# Fitting a helical minibinder to ZitR

The surface that this binder covered on ZitR, a transcriptional regulator from Streptococcaceae, was formed mostly by helices near the two ends of the target's chain. It was rich in aliphatic and aromatic side chains, with some charged ones among them. The 70-residue minibinder laid two helices against it.

Target sequence: MSLANQIDQFLGAIMQFAENKHEILLGECESNVKLTSTQEHILMILAAEVSTNARIAEQLKISPAAVTKALKKLQEQELIKSSRATNDERVVLWSLTEKAIPVAKEHAAHHEKTLSTYQELGDKFTDEEQKVISQFLSVLTEEFR

Starting binder: HPGETPAQKEAREQKVANLRTKISYPRFIMRIIARAIRRTKDKELKKSLKILYRFLKLLAETLEEEIAAQ

Predicted structure:
Amino acid sequence: MSLANQIDQFLGAIMQFAENKHEILLGECESNVKLTSTQEHILMILAAEVSTNARIAEQLKISPAAVTKALKKLQEQELIKSSRATNDERVVLWSLTEKAIPVAKEHAAHHEKTLSTYQELGDKFTDEEQKVISQFLSVLTEEFR
Amino acid sequence: HPGETPAQKEAREQKVANLRTKISYPRFIMRIIARAIRRTKDKELKKSLKILYRFLKLLAETLEEEIAAQ
């Protein structure tokens, strides 16, 4: 995984941690929440391909329970829909609704610009320095999960 | 911001708030690392801590530039 992706995952984990802490402090009061970092990344994955909970969890390096929670919220917002695989009804496939397609494309374009910015940041460090940063981010990101 | 709707203003302010959240934890970690650098005798560990401090500082500065552009 690239350093740019690790920076993005680290900042996303911070946002998810802060959002979960906010929900706990306020109880279950707020539903006017904008998309979380996890929800945005799920939309970008589904913009590229129809996918499963397990595949999404693997790509985002988060628990299946966290993916299930995010998928449920996205479904409630009518941004995603489920279907069953033609060759195996036990497999639940997730896809974007028509409402979500332009939103997902806008977020994907912004994400590419963001990763380019993080790439430029990482390029200020040598390959050996980047290995140290990468190890740090790998360990520290788990502290926010 | 000239010509900004109330909805556009709210979105901009939320983006700024999110960026401030993303910055706050790196800055807290920088303070911890700065203390560890002063206490560490191991040359290789100290070198790694200085790399991490510089990285977090540059990351925070990058995010602050994004805030200023809002």
């Amino acid at each position: 995984m690239s350093l740019a992706n690790q920076i993005d995952q680290f900042l996303g984990a911070i946002m998810q941690f802060a959002e979960n802490k906010h929900e706990i402090l306020l109880g279950e009061c707020e539903s006017n929440v904008k998309l979380t970092s996890t929800q945005e990344h799920i939309l970008m994955i589904l913009a590229a391909e129809v996918s499963t909970n397990a595949r999404i969890a693997e790509q985002l390096k988060i628990s299946p329970a966290a993916v299930t929670k995010a998928l449920k919220k996205l479904q409630e917002q009518e941004l995603i829909k489920s279907s069953r695989a033609t060759n195996d009804e036990r497999v639940v496939l997730w896809s974007l609704t028509e409402k979500a397609i332009p939103v997902a494309k806008e977020h994907a374009a912004h994400h590419e610009k963001t990763l380019s910015t993080y790439q430029e940041l990482g390029d200020k460090f040598t390959d050996e320095e980047q290995k140290v940063i990468s190890q740090f981010l790998s360990v520290l990101t788990e502290e926010f999960r | 911001h000239p010509g900004e709707t109330p909805a556009q203003k709210e979105a901009r302010e939320q983006k700024v708030a999110n960026l401030r959240t993303k910055i706050s934890y790196p800055r807290f970690i920088m303070r911890i690392i700065a203390r560890a650098i002063r206490r560490t005798k191991d040359k290789e560990l100290k070198k790694s801590l200085k790399i991490l401090y510089r990285f977090l500082k540059l990351l925070a500065e990058t995010l602050e530039e994004e805030i200023a552009a809002q």

All structures and binding effects described here were predicted by computer, and none was measured. A script chose the swaps, and each trial was compared with the running best, initially the starting binder.

## Trial 1: Binder positions 51 and 52

The binder's second helix received threonine in place of Ile51 and arginine in place of Leu52. Ile51 had touched the target's Glu129 and Ile133, and Leu52 its Val132, Ile133 and Phe136.

The pair was predicted to destabilize the complex severely. No reliable binding arrangement emerged. Polar groups probably suited this oily patch poorly, though the swaps could not be judged separately.

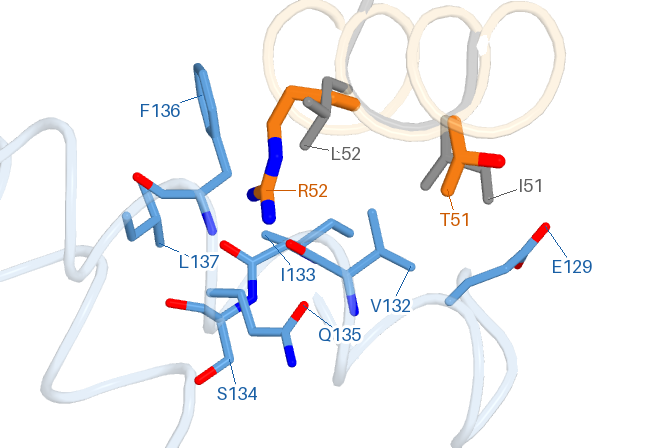
Arg52 and Thr51, overlaid on the earlier pose near target Glu129, Val132, Ile133 and Phe136, with old side chains gray, new ones orange and target residues blue. Only one of the repeated predictions is pictured each time, with dashes for its possible hydrogen bonds; the description keeps to bonds found in a majority of the models.

## Trial 2: Binder positions 51 and 54

This trial put leucine in place of Ile51, beside target Glu129 and Ile133, and histidine in place of Arg54. The arginine had rested on the target's Phe125, hydrogen-bonded to the Lys124 backbone and formed a salt bridge with Glu129.

Together the swaps were predicted to be highly damaging, leaving the binder's position uncertain. Histidine, shorter and mostly uncharged, may have failed to replace arginine, but it was not tested alone.

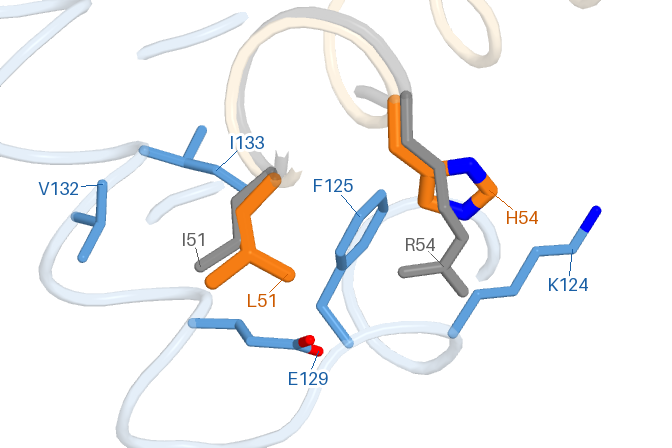
Leu51 and His54, overlaid on the earlier pose near target Lys124, Phe125, Glu129 and Ile133.

## Trial 3: Binder position 55

Valine went in place of Phe55, whose ring had nestled among the target's Ile7, Phe125, Ile133 and Leu137.

The prediction was a sharp destabilization, with no dependable pose. Valine was probably too small to fill a hydrophobic space bordered by both ends of the target's chain.

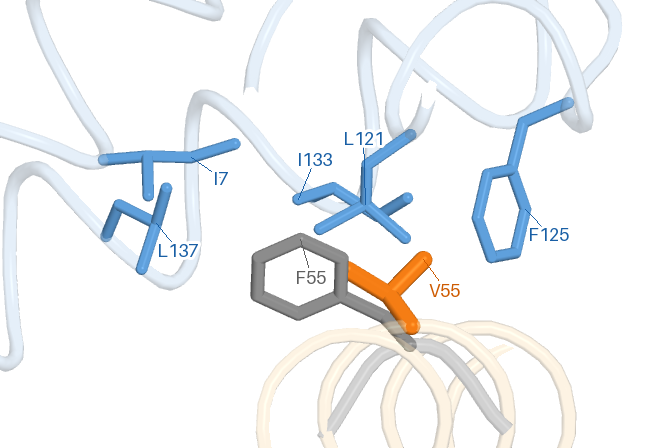
Val55, overlaid on the earlier pose among target Ile7, Leu121, Phe125, Ile133 and Leu137.

## Trial 4: Binder position 51

Here the only swap was arginine in place of Ile51, the neighbor of target Glu129 and Ile133.

It was predicted to be very damaging, and the binder could not be placed with confidence. Despite the nearby glutamate, hydrophobic packing against Ile133 seemed to matter more than a possible charge pair.

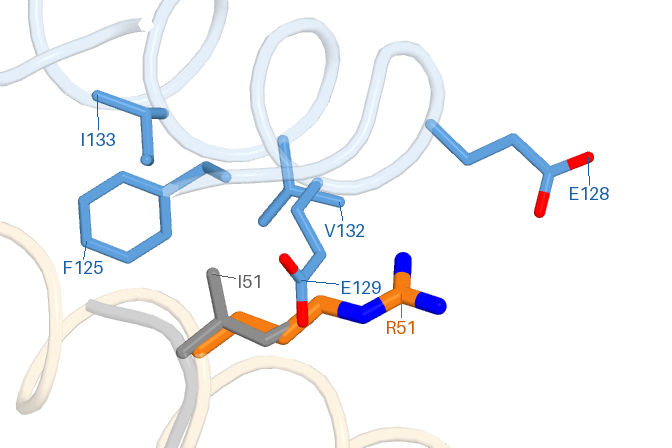
Arg51, overlaid on the earlier pose near target Phe125, Glu129 and Ile133.

## Trial 5: Binder position 63

Farther along the second helix came threonine in place of Leu63, which had touched the target's Leu11.

The swap was predicted to be tolerated, with no gain, so the running best stayed. Thr63 made no lasting contact with ZitR, suggesting that the leucine had contributed little.

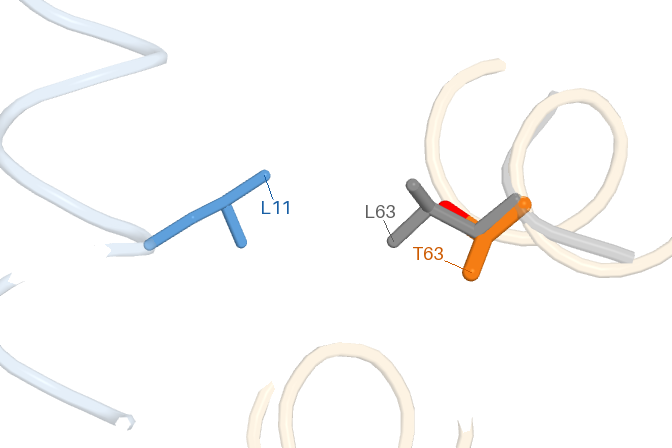
Thr63 near the target's Leu11.

## Trial 6: Binder position 59

Leu59 had lain against the target's Phe10, Leu11 and Leu121. This variant had alanine in place of Leu59.

A large destabilization was predicted, and no trustworthy pose remained. Trimming the side chain to a methyl group probably left a cavity between the target's helices.

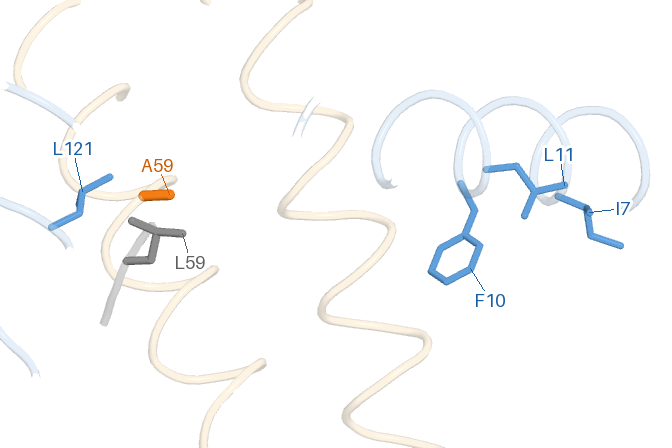
Ala59 among target Ile7, Phe10, Leu11 and Leu121.

## Trial 7: Binder position 59

The same site, against target Phe10, Leu11 and Leu121, received methionine in place of Leu59.

Predicted stability was essentially unchanged, and leucine was kept. Met59 reached the same partners, although binder Pro26 lost touch with target Phe10, and binder Leu58 with target Leu121. A flexible hydrophobic chain of similar size could apparently do the job.

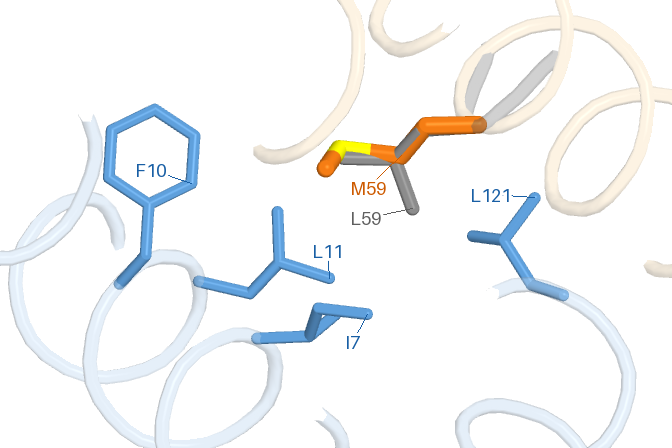
Met59 among target Ile7, Phe10, Leu11 and Leu121.

## Trial 8: Binder positions 54, 59 and 63

This trial combined histidine in place of Arg54, phenylalanine in place of Leu59 and arginine in place of Leu63. On the target, Arg54 had engaged Lys124, Phe125 and Glu129; Leu59 had met Phe10, Leu11 and Leu121; and Leu63 had touched Leu11.

The combination was predicted to destabilize the complex badly and gave no credible pose. His54, shared with trial 2, was a suspect, but crowding by Phe59 or an effect of Arg63 could not be excluded.

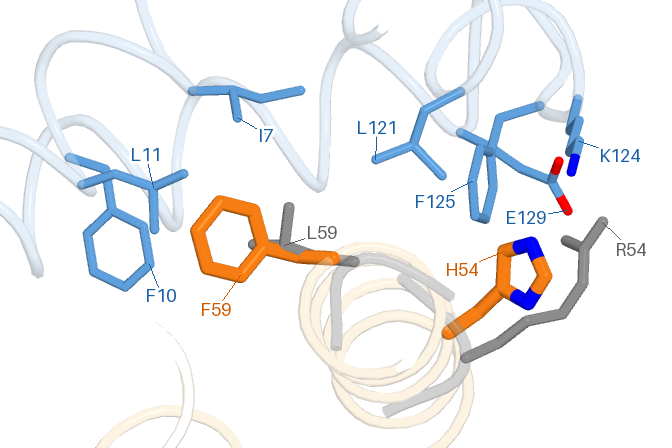
Phe59 and His54, overlaid on the earlier pose near target Phe10, Leu11, Leu121, Phe125 and Glu129.

## Trial 9: Binder position 63

Lysine was tried in place of Leu63, again the residue beside target Leu11.

This swap was predicted to stabilize the complex, and the variant became the running best. Lys63 lay along the target's Tyr118 and hydrogen-bonded to it, while binder Leu59 gained contact with target Ile7. Lysine's long chain and polar tip probably let it reach a partner that leucine and threonine had missed.

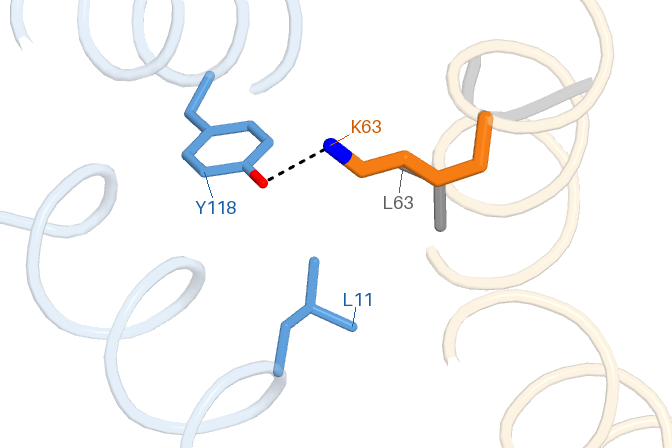
Lys63 with the target's Leu11 and Tyr118.

## Trial 10: Binder positions 18 and 25

The first helix received aspartate in place of Asn18 and methionine in place of Tyr25. Asn18 had touched the target's Met15, and Tyr25 its Ile14, Phe17 and Phe144.

The pair was predicted to be damaging, though less so than the earlier setbacks. Asp18 stayed on Met15, while Met25 kept Ile14 and Phe144 but lost Phe17. The missing aromatic ring was a plausible, unisolated cause.

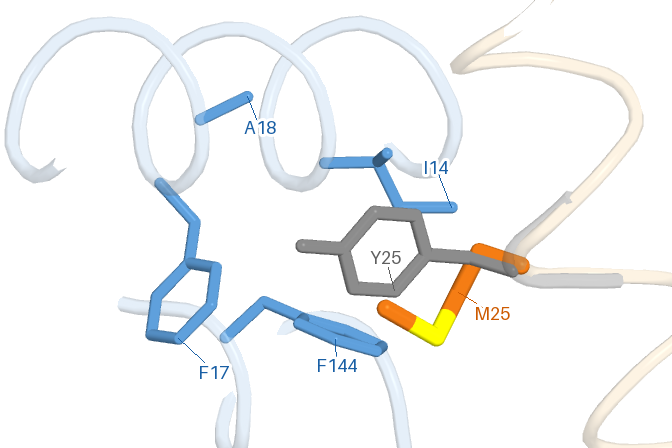
Met25 near target Ile14, Phe17, Ala18 and Phe144.

## Trial 11: Binder positions 18, 26 and 62

Aspartate in place of Asn18 returned, with leucine in place of Pro26 and isoleucine in place of Thr62. Asn18 had touched target Met15, Pro26 had touched Ile14, and Thr62 had only grazed Thr117.

The set was predicted to be advantageous and joined Lys63 in the running best. Asp18 remained on Met15, Leu26 met Phe10 and Leu11, and Ile62 settled against Thr117 and Leu121. Binder Leu59 traded target Phe10 for Tyr118, and binder Ile33 picked up target Phe136. Added hydrophobic packing may have helped, as may removing a proline from a helix, but no swap could be credited alone.

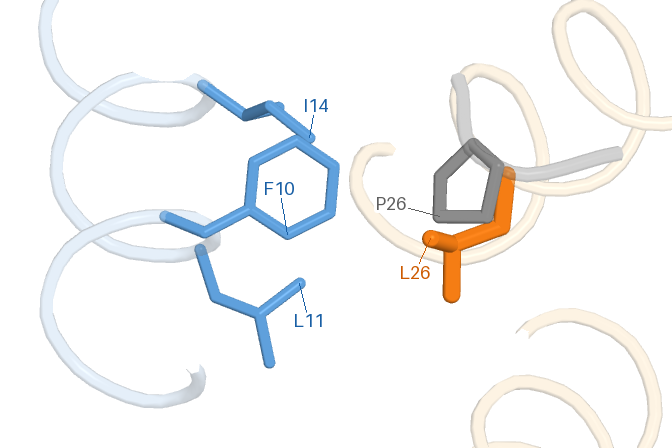
Leu26 near target Phe10, Leu11 and Ile14.

## Trial 12: Binder position 22

Alanine went in place of Lys22, which had stretched across the target's Leu11 and Met15.

The predicted effect was neutral, and the swap was not kept. Ala22 merely brushed target Ile14 and Met15, so the lysine had apparently added little on this hydrophobic surface.

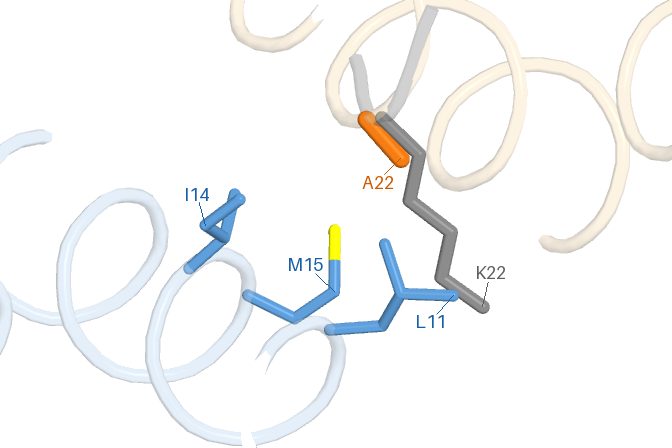
Ala22 near target Leu11, Ile14 and Met15.

## Trial 13: Binder positions 21, 22 and 51

This variant had valine in place of Thr21, valine in place of Lys22 and tyrosine in place of Ile51. On the target, Thr21 had touched Met15, Lys22 had touched Leu11 and Met15, and Ile51 now lay against Phe125, Glu129 and Ile133.

The swaps were predicted to destabilize the complex greatly. Both valines touched Met15, but Val22 lost Leu11, and Tyr51 retained only Glu129. Since position 22 had tolerated alanine, an ill-fitting tyrosine was the likelier explanation, though unproven.

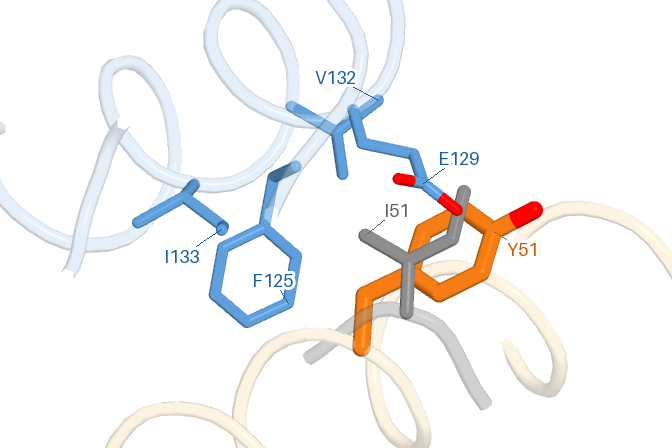
Tyr51 near target Phe125, Glu129, Val132 and Ile133.

## Trial 14: Binder positions 14 and 22

Leucine went in place of Gln14, which had touched Lys34 in a target loop, and also in place of Lys22, beside target Leu11 and Met15.

Predicted to stabilize the complex, both swaps entered the running best. Leu14 stayed against Lys34, while Leu22 covered Leu11 and Met15 and added the target's Ile14. That fuller hydrophobic fit may have explained the gain, although Leu14 could have contributed.

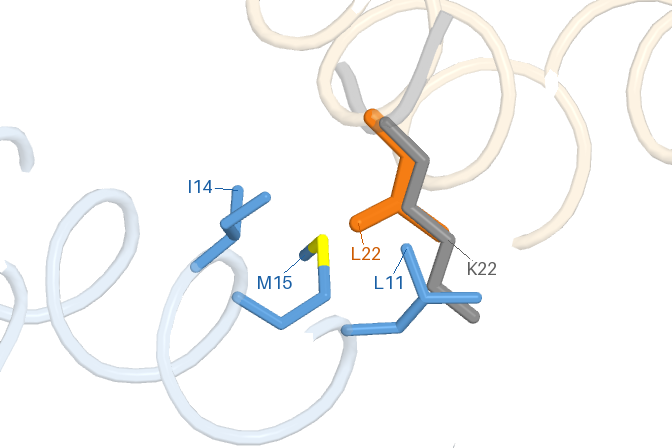
Leu22 near target Leu11, Ile14 and Met15.

## Trial 15: Binder positions 51 and 52

This trial paired leucine in place of Ile51 with methionine in place of Leu52. Ile51 had touched target Phe125, Glu129 and Ile133, and Leu52 had touched Val132, Ile133 and Phe136.

The pair was predicted to be tolerated without improving on the running best. Leu51 added Val132, while Met52 exchanged Val132 for Leu137. Target Phe136 gained binder Ser48 and Leu49 as neighbors but lost Ile33 and Leu56. Similar hydrophobic side chains seemed simply to redistribute the packing. Leu51's acceptance here also cast more suspicion on His54 in trial 2.

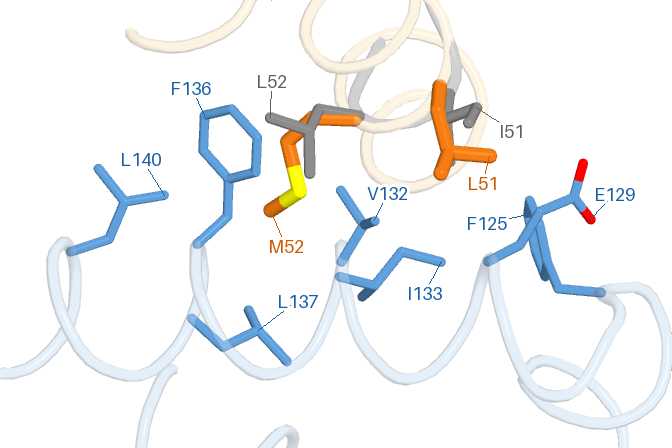
Leu51 and Met52 near target Phe125, Glu129, Val132, Ile133, Phe136 and Leu137.

## Trial 16: Binder position 54

Isoleucine went in place of Arg54, which in the running best touched only the target's Phe125.

The swap was predicted to be severely damaging, with no convincing pose. That modest contact did not explain so large an effect. Arginine's reach, charge or helix-forming tendency may have mattered.

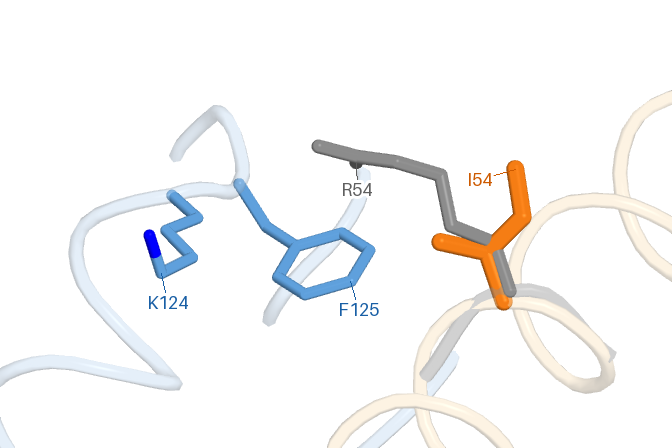
Ile54, overlaid on the earlier pose near target Lys124 and Phe125.

## What ZitR wants from a binder

The best design came from trial 14 and carried Leu14, Asp18, Leu22, Leu26, Ile62 and Lys63. Its predicted complex was far more favorable than the starting one, with a confidently modelled interface.

Final binder: HPGETPAQKEARELKVADLRTLISYLRFIMRIIARAIRRTKDKELKKSLKILYRFLKLLAEIKEEEIAAQ

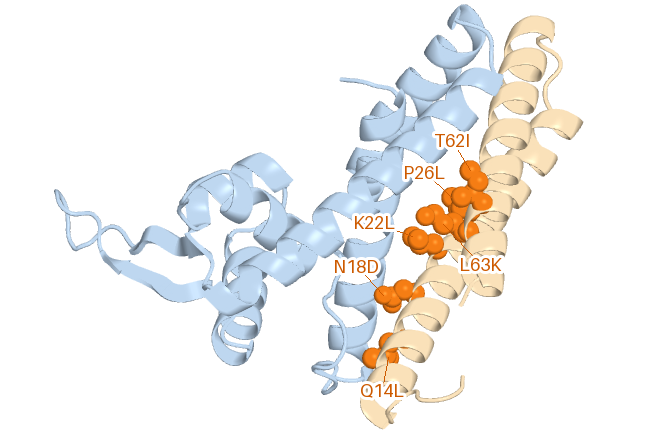
The final complex, with the target pale blue, the binder pale orange and side chains that differ from the start as orange spheres.

The predictions favored a well-filled hydrophobic core on the binder's second helix: phenylalanine at 55, isoleucine or leucine at 51, and leucine or methionine at 52 and 59. These faced target residues including Ile7, Leu11, Leu121, Phe125, Ile133 and Phe136. They also favored arginine at 54, and lysine at 63 to reach target Tyr118.

With less certainty, since the swaps came in groups, they favored tyrosine at 25 and aliphatic side chains at 14, 22, 26 and 62. The value of binder Asp18 stayed unclear: in the final model it formed a salt bridge with target Lys34 but sat near the like-charged Glu19.

The predictions argued against shrinking Phe55 or Leu59, replacing Arg54, and putting charged or bulky polar side chains into the patch served by binder positions 51 and 52.